The starting design was a nanobody (VHH) directed against p18 from Myxoctovirus. The two chains are given here, and residues are numbered sequentially along each rather than by an antibody convention.

Target: MTCIGIHVTASGMRTATKALRLDASEVQRVANLRWAKGRGLADFTGPVEDYLLKSARLFHTTPRLHGRQVWWFGPSKCGSMALVYVELLSRPLWERHLAELAAAQS

Starting nanobody: QVQLQESGGGLVEAGGSLRLSCLGSGLTSSLIFEGWFRQAPGKEREFVASILVDDGVPNYADSVKGRFTISRDNAKNTVYLQMSSLKPEDTAVYYCAGAVFGRFTVWGQGTQVTVSS

Structure prediction before any mutation:
């Protein structure tokens, strides 16, 4: 075991491959990328922020988003983060986010 | 569906220990997380600990870290909460919970833990 990058748990592997149809060989690299570059909680407002905060509190996890992909990370024993699970943000929540962005630009 | 049943609650003196058990039945293979929450009278339910069902990776609330240990026996579909160094503020009804798709949607009936000073 190494703690150089994100630790991919079995549930993280399973949900990433199921939700995103990623090859298992790609999940480690993408998890590292999403942790480093994904959008955080501060990038969202309204119902999406509410959902993310509630989920983060319930699981003691941190979200990183790429589009509708929500990559959920938790602490690991070696001090790096662990990928715990991946989901797609629901279409209604995502559409509310896009509408809020459009309103803020006007 | 998944059903969860807690046991092991009771009365214990401060500084003491207690082990809670949560037996799962039904479609337990659908669970991503299992965990423990607690609720004291007049307060909101709060997170205590969770465990990733597949890997056994635990997470703890800061208030219990170092005192409580969550573990799972996959063969018995049972999750345990080993509580040590108990304080009166740990007094609450403890609920076992299960998460299928990123939220806890399955709940047990609760077991009372009372810590006397």
């Amino acid at each position: 075991m190494t703690c150089i990058g994100i630790h991919v748990t079995a549930s993280g592997m399973r949900t990433a491959t199921k939700a995103l149809r990623l090859d298992a060989s790609e999940v480690q690299r993408v998890a590292n990328l999403r942790w480093a570059k994904g959008r955080g909680l501060a990038d969202f407002t309204g119902p999406v922020e509410d959902y993310l905060l509630k989920s983060a509190r319930l699981f003691h996890t941190t979200p990183r988003l790429h589009g509708r992909q929500v990559w959920w990370f938790g602490p690991s024993k070696c001090g790096s983060m662990a990928l715990v699970y991946v989901e797609l943000l629901s279409r209604p929540l995502w559409e509310r986010h896009l509408a809020e962005l459009a309103a803020a630009q006007s | 569906q998944v059903q969860l049943q807690e046991s092991g609650g009771g009365l214990v003196e401060a500084g003491g220990s207690l082990r809670l058990s949560c037996l799962g039945s039904g479609l337990t293979s659908s669970l991503i997380f299992e965990g423990w929450f607690r609720q004291a009278p007049g307060k909101e339910r709060e997170f205590v600990a969770s465990i990733l069902v597949d890997d056994g990776v635990p997470n703890y609330a800061d208030s219990v870290k170092g005192r409580f240990t969550i573990s799972r026996d996959n063969a018995k579909n049972t999750v345990y909460l080993q509580m040590s160094s108990l304080k009166p503020e740990d007094t609450a009804v403890y609920y076992c919970a299960g998460a299928v798709f990123g939220r806890f949607t399955v709940w047990g009936q609760g077991t009372q833990v009372t810590v006397s000073s």

All structures and outcomes were computed by prediction, and none was measured.

The nanobody's Phe33 (CDR1), Phe37 (framework), Ala99 and Phe104 (CDR3) gathered around a hydrophobic helical patch formed by the target's Leu58 and Phe59, with Phe33 also reaching strand residues Val84 and Tyr85. In CDR2, Leu52 lay against the target's Thr9 and Val84, Asp54 formed a salt bridge with Arg14, and Asp55 hydrogen-bonded to the Ala10 backbone. The nanobody's Phe47, Asn59 and Tyr60 met the target's His60. Each step was compared with the current lead, initially this design.

## Step 1: F33I

F33I in CDR1 was predicted to leave the stability of the complex essentially unchanged. The smaller isoleucine kept the target's Phe59 but lost Val84 and Tyr85. The nanobody's Thr105 and Trp107 meanwhile reached Leu58, possibly compensating. Phe33 was retained.

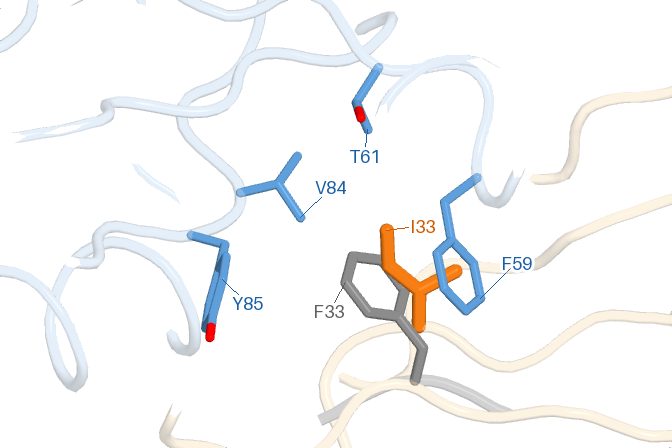
F33I beside the target's Phe59, Val84 and Tyr85, with the old side chain in gray, the new one in orange and target residues in blue. These views use one predicted model apiece and draw its polar contacts as dashes; the description keeps to bonds found in a majority of the models.

## Step 2: I32H, L52E, D54W and G102V

These substitutions, spanning all three CDRs, were together predicted to destabilize the complex severely. No reliable binding arrangement emerged. Placing a charge where Leu52 met the target's Val84, or removing Asp54's partnership with Arg14, could have contributed, but the effects were inseparable. None was kept.

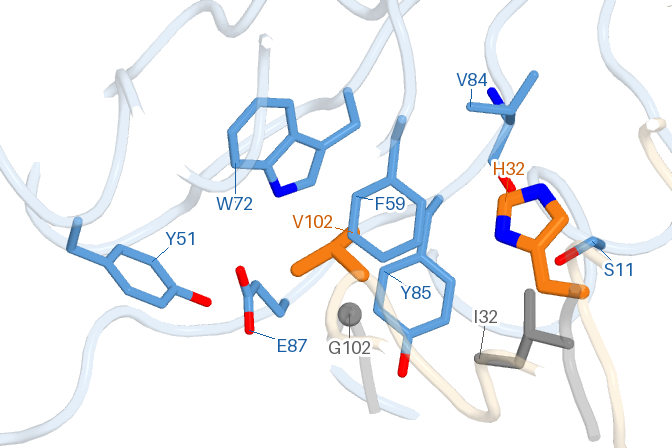
G102V and I32H, with target residues including Ser11, Phe59, Trp72 and Tyr85.

## Step 3: G102M

G102M in CDR3 was predicted to stabilize the complex. Glycine had only grazed the target, whereas methionine lay against Phe59, Thr61, Trp72 and Tyr85. Its long, flexible, nonpolar side chain probably filled space among the aromatic rings. Although the nanobody's Phe33 lost touch with Val84, this design became the current lead.

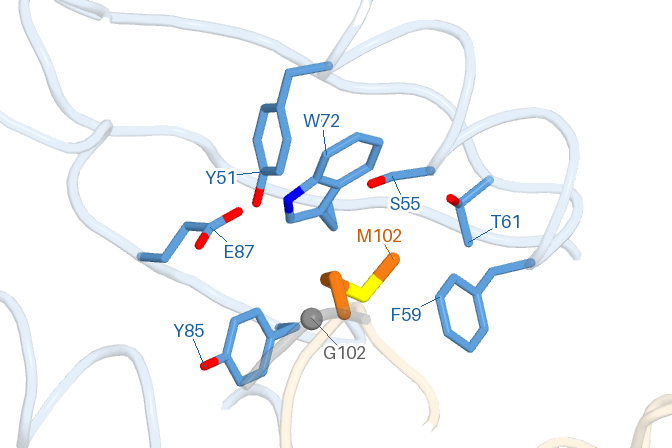
G102M among the target's Phe59, Thr61, Trp72 and Tyr85.

## Step 4: I32V

The predicted stability barely moved with I32V in CDR1. Valine met the target's Ser11 and Tyr85 just as isoleucine did in the current lead, suggesting that the extra carbon was dispensable. Ile32 stayed.

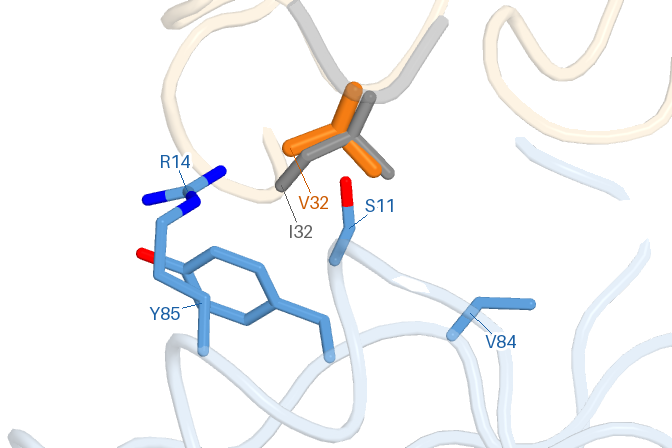
I32V near the target's Ser11 and Tyr85.

## Step 5: M102T

Substituting M102T in CDR3 was predicted to destabilize the complex. Threonine retained the target's Tyr85 but lost Phe59, Thr61 and Trp72, and the nanobody's Phe33 regaining Val84 did not make up for it. Like glycine, threonine appeared too short to span this site, so methionine remained.

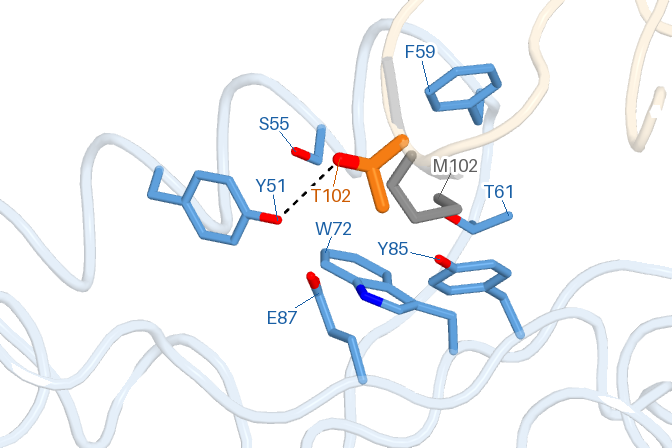
M102T with the target's Phe59, Thr61, Trp72 and Tyr85.

## Step 6: D54H

D54H in CDR2 was also predicted to destabilize the complex. In the current lead, Asp54 sat against the target's Thr9 and Ala10, hydrogen-bonding to Ser11 and to the backbone of Ala10 and Ser11. Histidine merely brushed Ser11. A compact carboxylate, well suited to accepting bonds from hydroxyls and backbone amides, probably fitted better than the ring. Asp54 was kept.

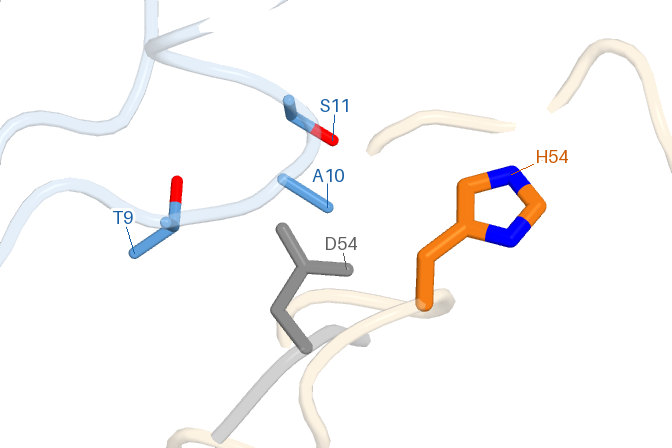
D54H beside the target's Thr9, Ala10 and Ser11.

## Step 7: S30I, E34V, F101G and F104Y

This combination was predicted to stabilize the complex greatly. In CDR1, Ile30 preserved serine's backbone hydrogen bond to the target's Arg14 and added side-chain packing there, while position 34 made no steady contact before or after. In CDR3, position 101 stayed peripheral, and Tyr104 covered Leu58 and Phe59 as phenylalanine had.

Elsewhere, the nanobody's Phe33 recovered Val84, Val57 reached Lys77, and Met102 exchanged Thr61 for Ser55. The loops may have settled more favorably, but no single substitution could be credited. All four entered the current lead.

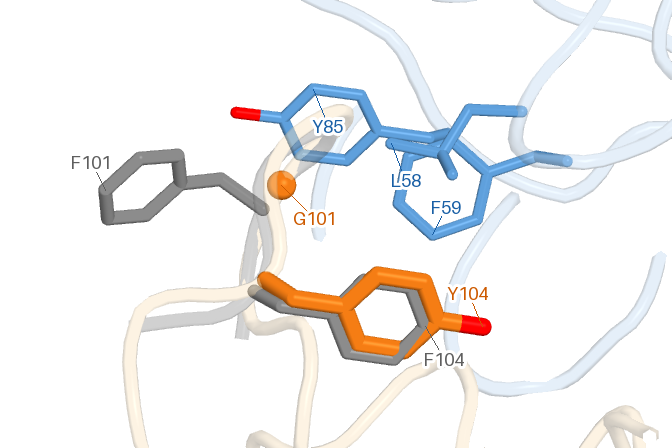
F104Y and F101G with the target's Leu58, Phe59 and Tyr85.

## Step 8: S29N

S29N in CDR1 had no appreciable predicted effect. Serine and asparagine both only skimmed the target's Arg14, as expected of a position at the rim of the interface. Ser29 was retained.

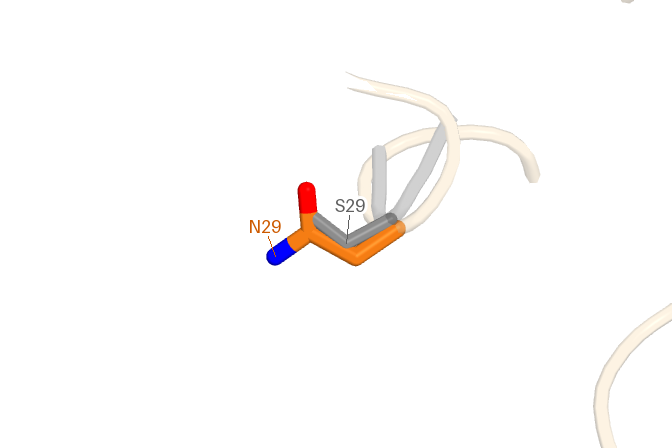
S29N, with no target residue close enough to be drawn.

## Step 9: L31E, D55E, G56T and A99N

Together, these substitutions were predicted to destabilize the complex sharply. Several new contacts looked attractive: Glu31 in CDR1 formed a salt bridge with the target's Arg14, and Asn99 in CDR3 hydrogen-bonded to Ser55. In CDR2, Thr56 met Pro75, while Glu55 traded aspartate's hydrogen bond to His7 for one to the Ala10 backbone.

However, the nanobody shifted, so that its Ile32 left Ser11 and Tyr85 and its Asp54 lost a hydrogen bond to Thr9. The gains apparently did not repay that disturbance, and the set was discarded.

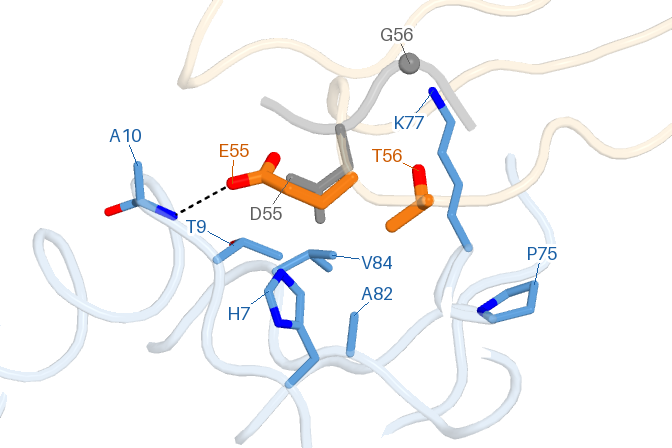
D55E and G56T with target residues including His7, Thr9, Ala10, Pro75 and Lys77.

## Step 10: I30T, I32K, D54I and Y104M

A large destabilization was predicted for this set, which touched every CDR. The nanobody no longer had a dependable placement on the target. Isoleucine at 54 could not reproduce aspartate's side-chain hydrogen bonds, and Lys32 introduced a charge where isoleucine had met the target's Tyr85. Either might have mattered, though neither was isolated. The current lead stood.

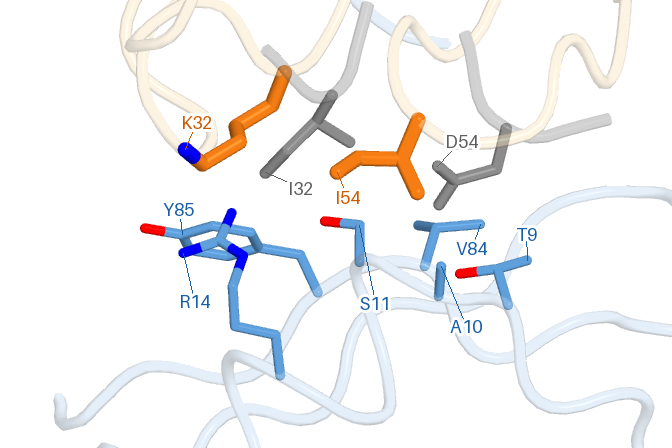
D54I and I32K with target residues including Thr9, Ala10, Ser11 and Tyr85.

## Step 11: F33G

F33G in CDR1 was predicted to destabilize the complex strongly. Phenylalanine had bridged the target's Phe59 and Val84, whereas glycine held no lasting contact. Removing the ring probably left a gap and may have loosened the loop. Phe33 stayed.

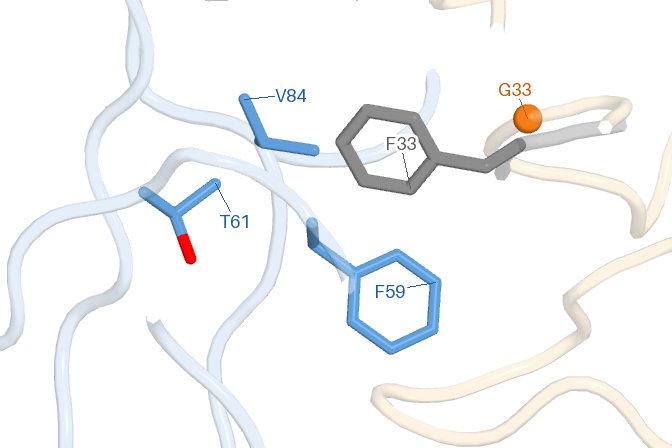
F33G near the target's Phe59, Thr61 and Val84.

## Step 12: I32S

With I32S in CDR1, the predicted destabilization was again large. Serine lost the packing against the target's Ser11 and Tyr85, and the nanobody's Asp54 lost its hydrogen bonds to Thr9 and Ser11. Since valine had been tolerated in an earlier lead, a branched nonpolar side chain here may both contact the target and help position CDR2. Ile32 was kept.

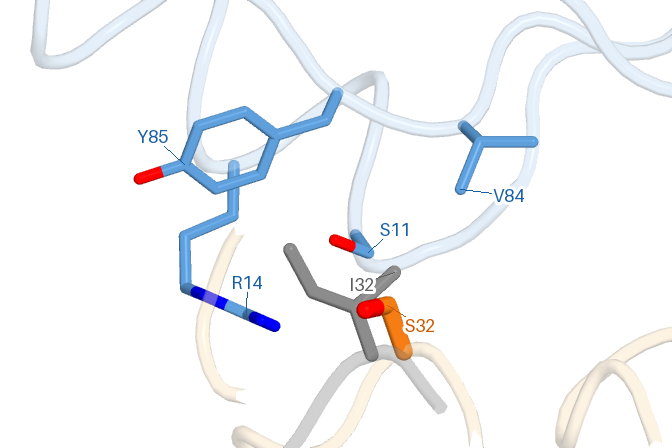
I32S with the target's Ser11, Arg14, Val84 and Tyr85.

## Step 13: D55N

D55N in CDR2 was predicted to be roughly neutral. Asparagine kept the backbone hydrogen bond to the target's Lys77 and bonded to the Pro75 backbone instead of His7. The charge therefore seemed unnecessary. The nanobody's Phe33 also swapped Val84 for Thr61. The substitution was not adopted.

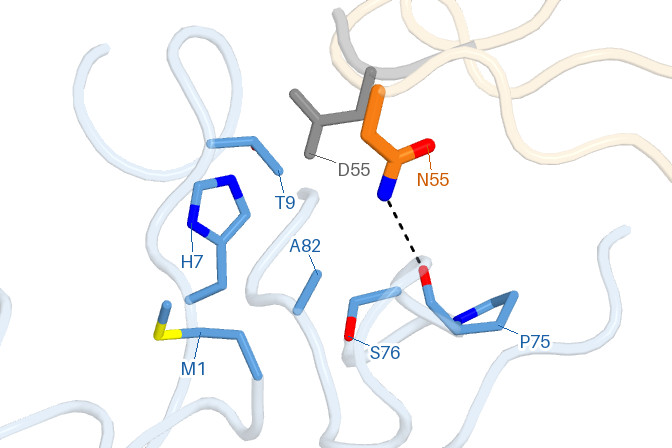
D55N with target residues including His7, Pro75 and Ser76.

## Step 14: F33L

F33L in CDR1 was predicted to destabilize the complex substantially. Leucine reached the target's Phe59 but not Val84. In addition, the nanobody's Phe37 left Leu58 and Met102 lost its backbone hydrogen bond to Ser55. Hydrophobicity alone seemed insufficient in this lead, and Phe33 remained.

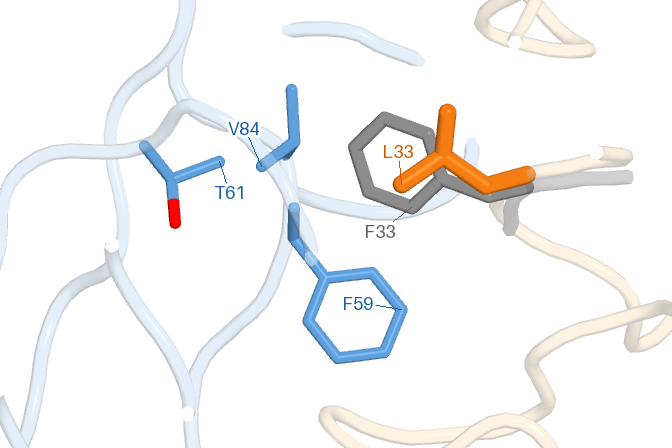
F33L beside the target's Phe59, Thr61 and Val84.

## Step 15: F33I

Repeated on the current lead, F33I was predicted to destabilize the complex markedly. Isoleucine again kept the target's Phe59 and lost Val84, but the Leu58 contacts gained in step 1 did not appear; the only gain was a hydrogen bond from the nanobody's Asn59 to His60. Val84 alone could not explain the result, having been lost harmlessly in step 13. The ring's importance apparently depended on the surrounding sequence, and it was retained.

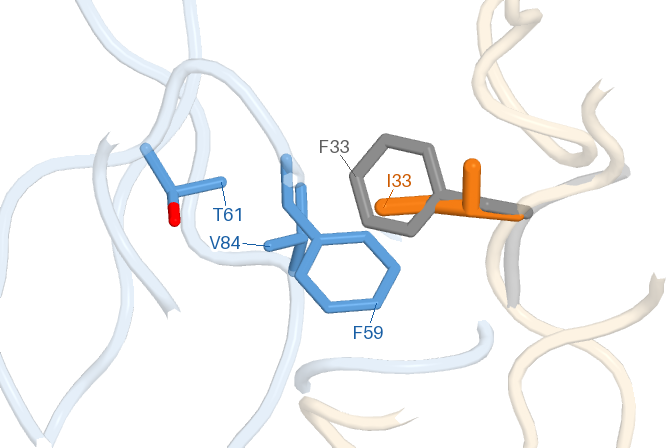
F33I with the target's Phe59, Thr61 and Val84.

## Step 16: I30M

Little change in stability was predicted for I30M in CDR1. Methionine still rested against the target's Arg14, although the backbone hydrogen bond disappeared. Either nonpolar side chain seemed adequate beside the arginine, and Ile30 stayed.

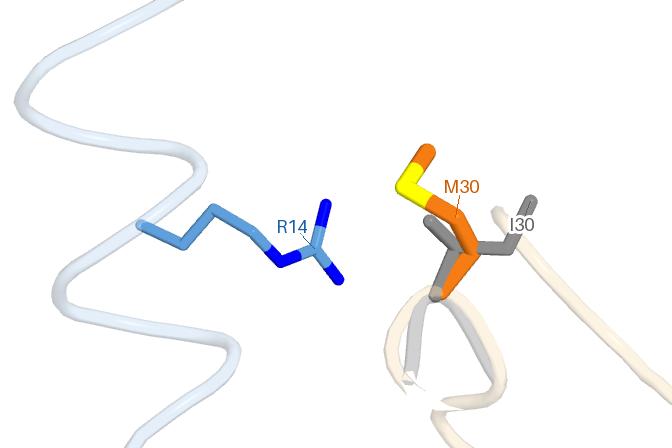
I30M beside the target's Arg14.

## Step 17: R103E

R103E in CDR3 left the predicted stability about the same. Both residues made only glancing contact with the target's Phe59, which probably explained why reversing the charge mattered so little. Arg103 was kept.

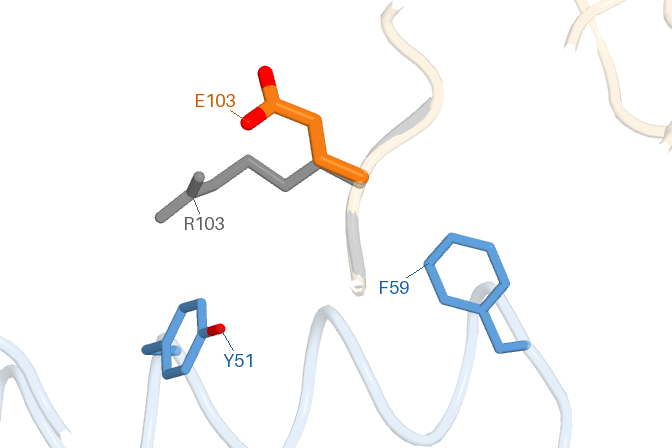
R103E near the target's Tyr51 and Phe59.

## The resulting design and the target's preferences

The best design was that of step 7, carrying S30I, E34V, F101G, G102M and F104Y. Its interface was modelled with confidence, and the complex was predicted to be far more stable than at the start.

Final nanobody: QVQLQESGGGLVEAGGSLRLSCLGSGLTSILIFVGWFRQAPGKEREFVASILVDDGVPNYADSVKGRFTISRDNAKNTVYLQMSSLKPEDTAVYYCAGAVGMRYTVWGQGTQVTVSS

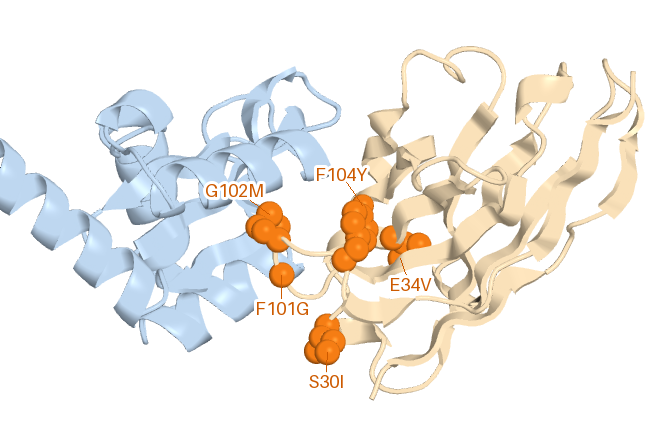
The whole final complex, with the target in pale blue, the nanobody in pale orange and side chains that differ from the start as orange spheres.

The predictions favored nonpolar coverage of the target's Leu58, Phe59 and neighboring strands. On the nanobody, this meant phenylalanine at 33 and a long side chain such as methionine at 102, reaching Phe59, Trp72 and Tyr85. Phe37, Ala99 and an aromatic residue at 104 completed the patch, although they were never varied alone.

Around the target's Thr9 to Ser11, the predictions favored aspartate at nanobody position 54, supported by isoleucine or valine at 32. Isoleucine or methionine at 30 suited Arg14, while positions 29, 55 and 103 tolerated the single substitutions tried. The changes to avoid were smaller side chains at 33 in the improved design, short ones at 102, serine at 32, histidine at 54, and combinations that added polar contacts at the cost of displacing established ones.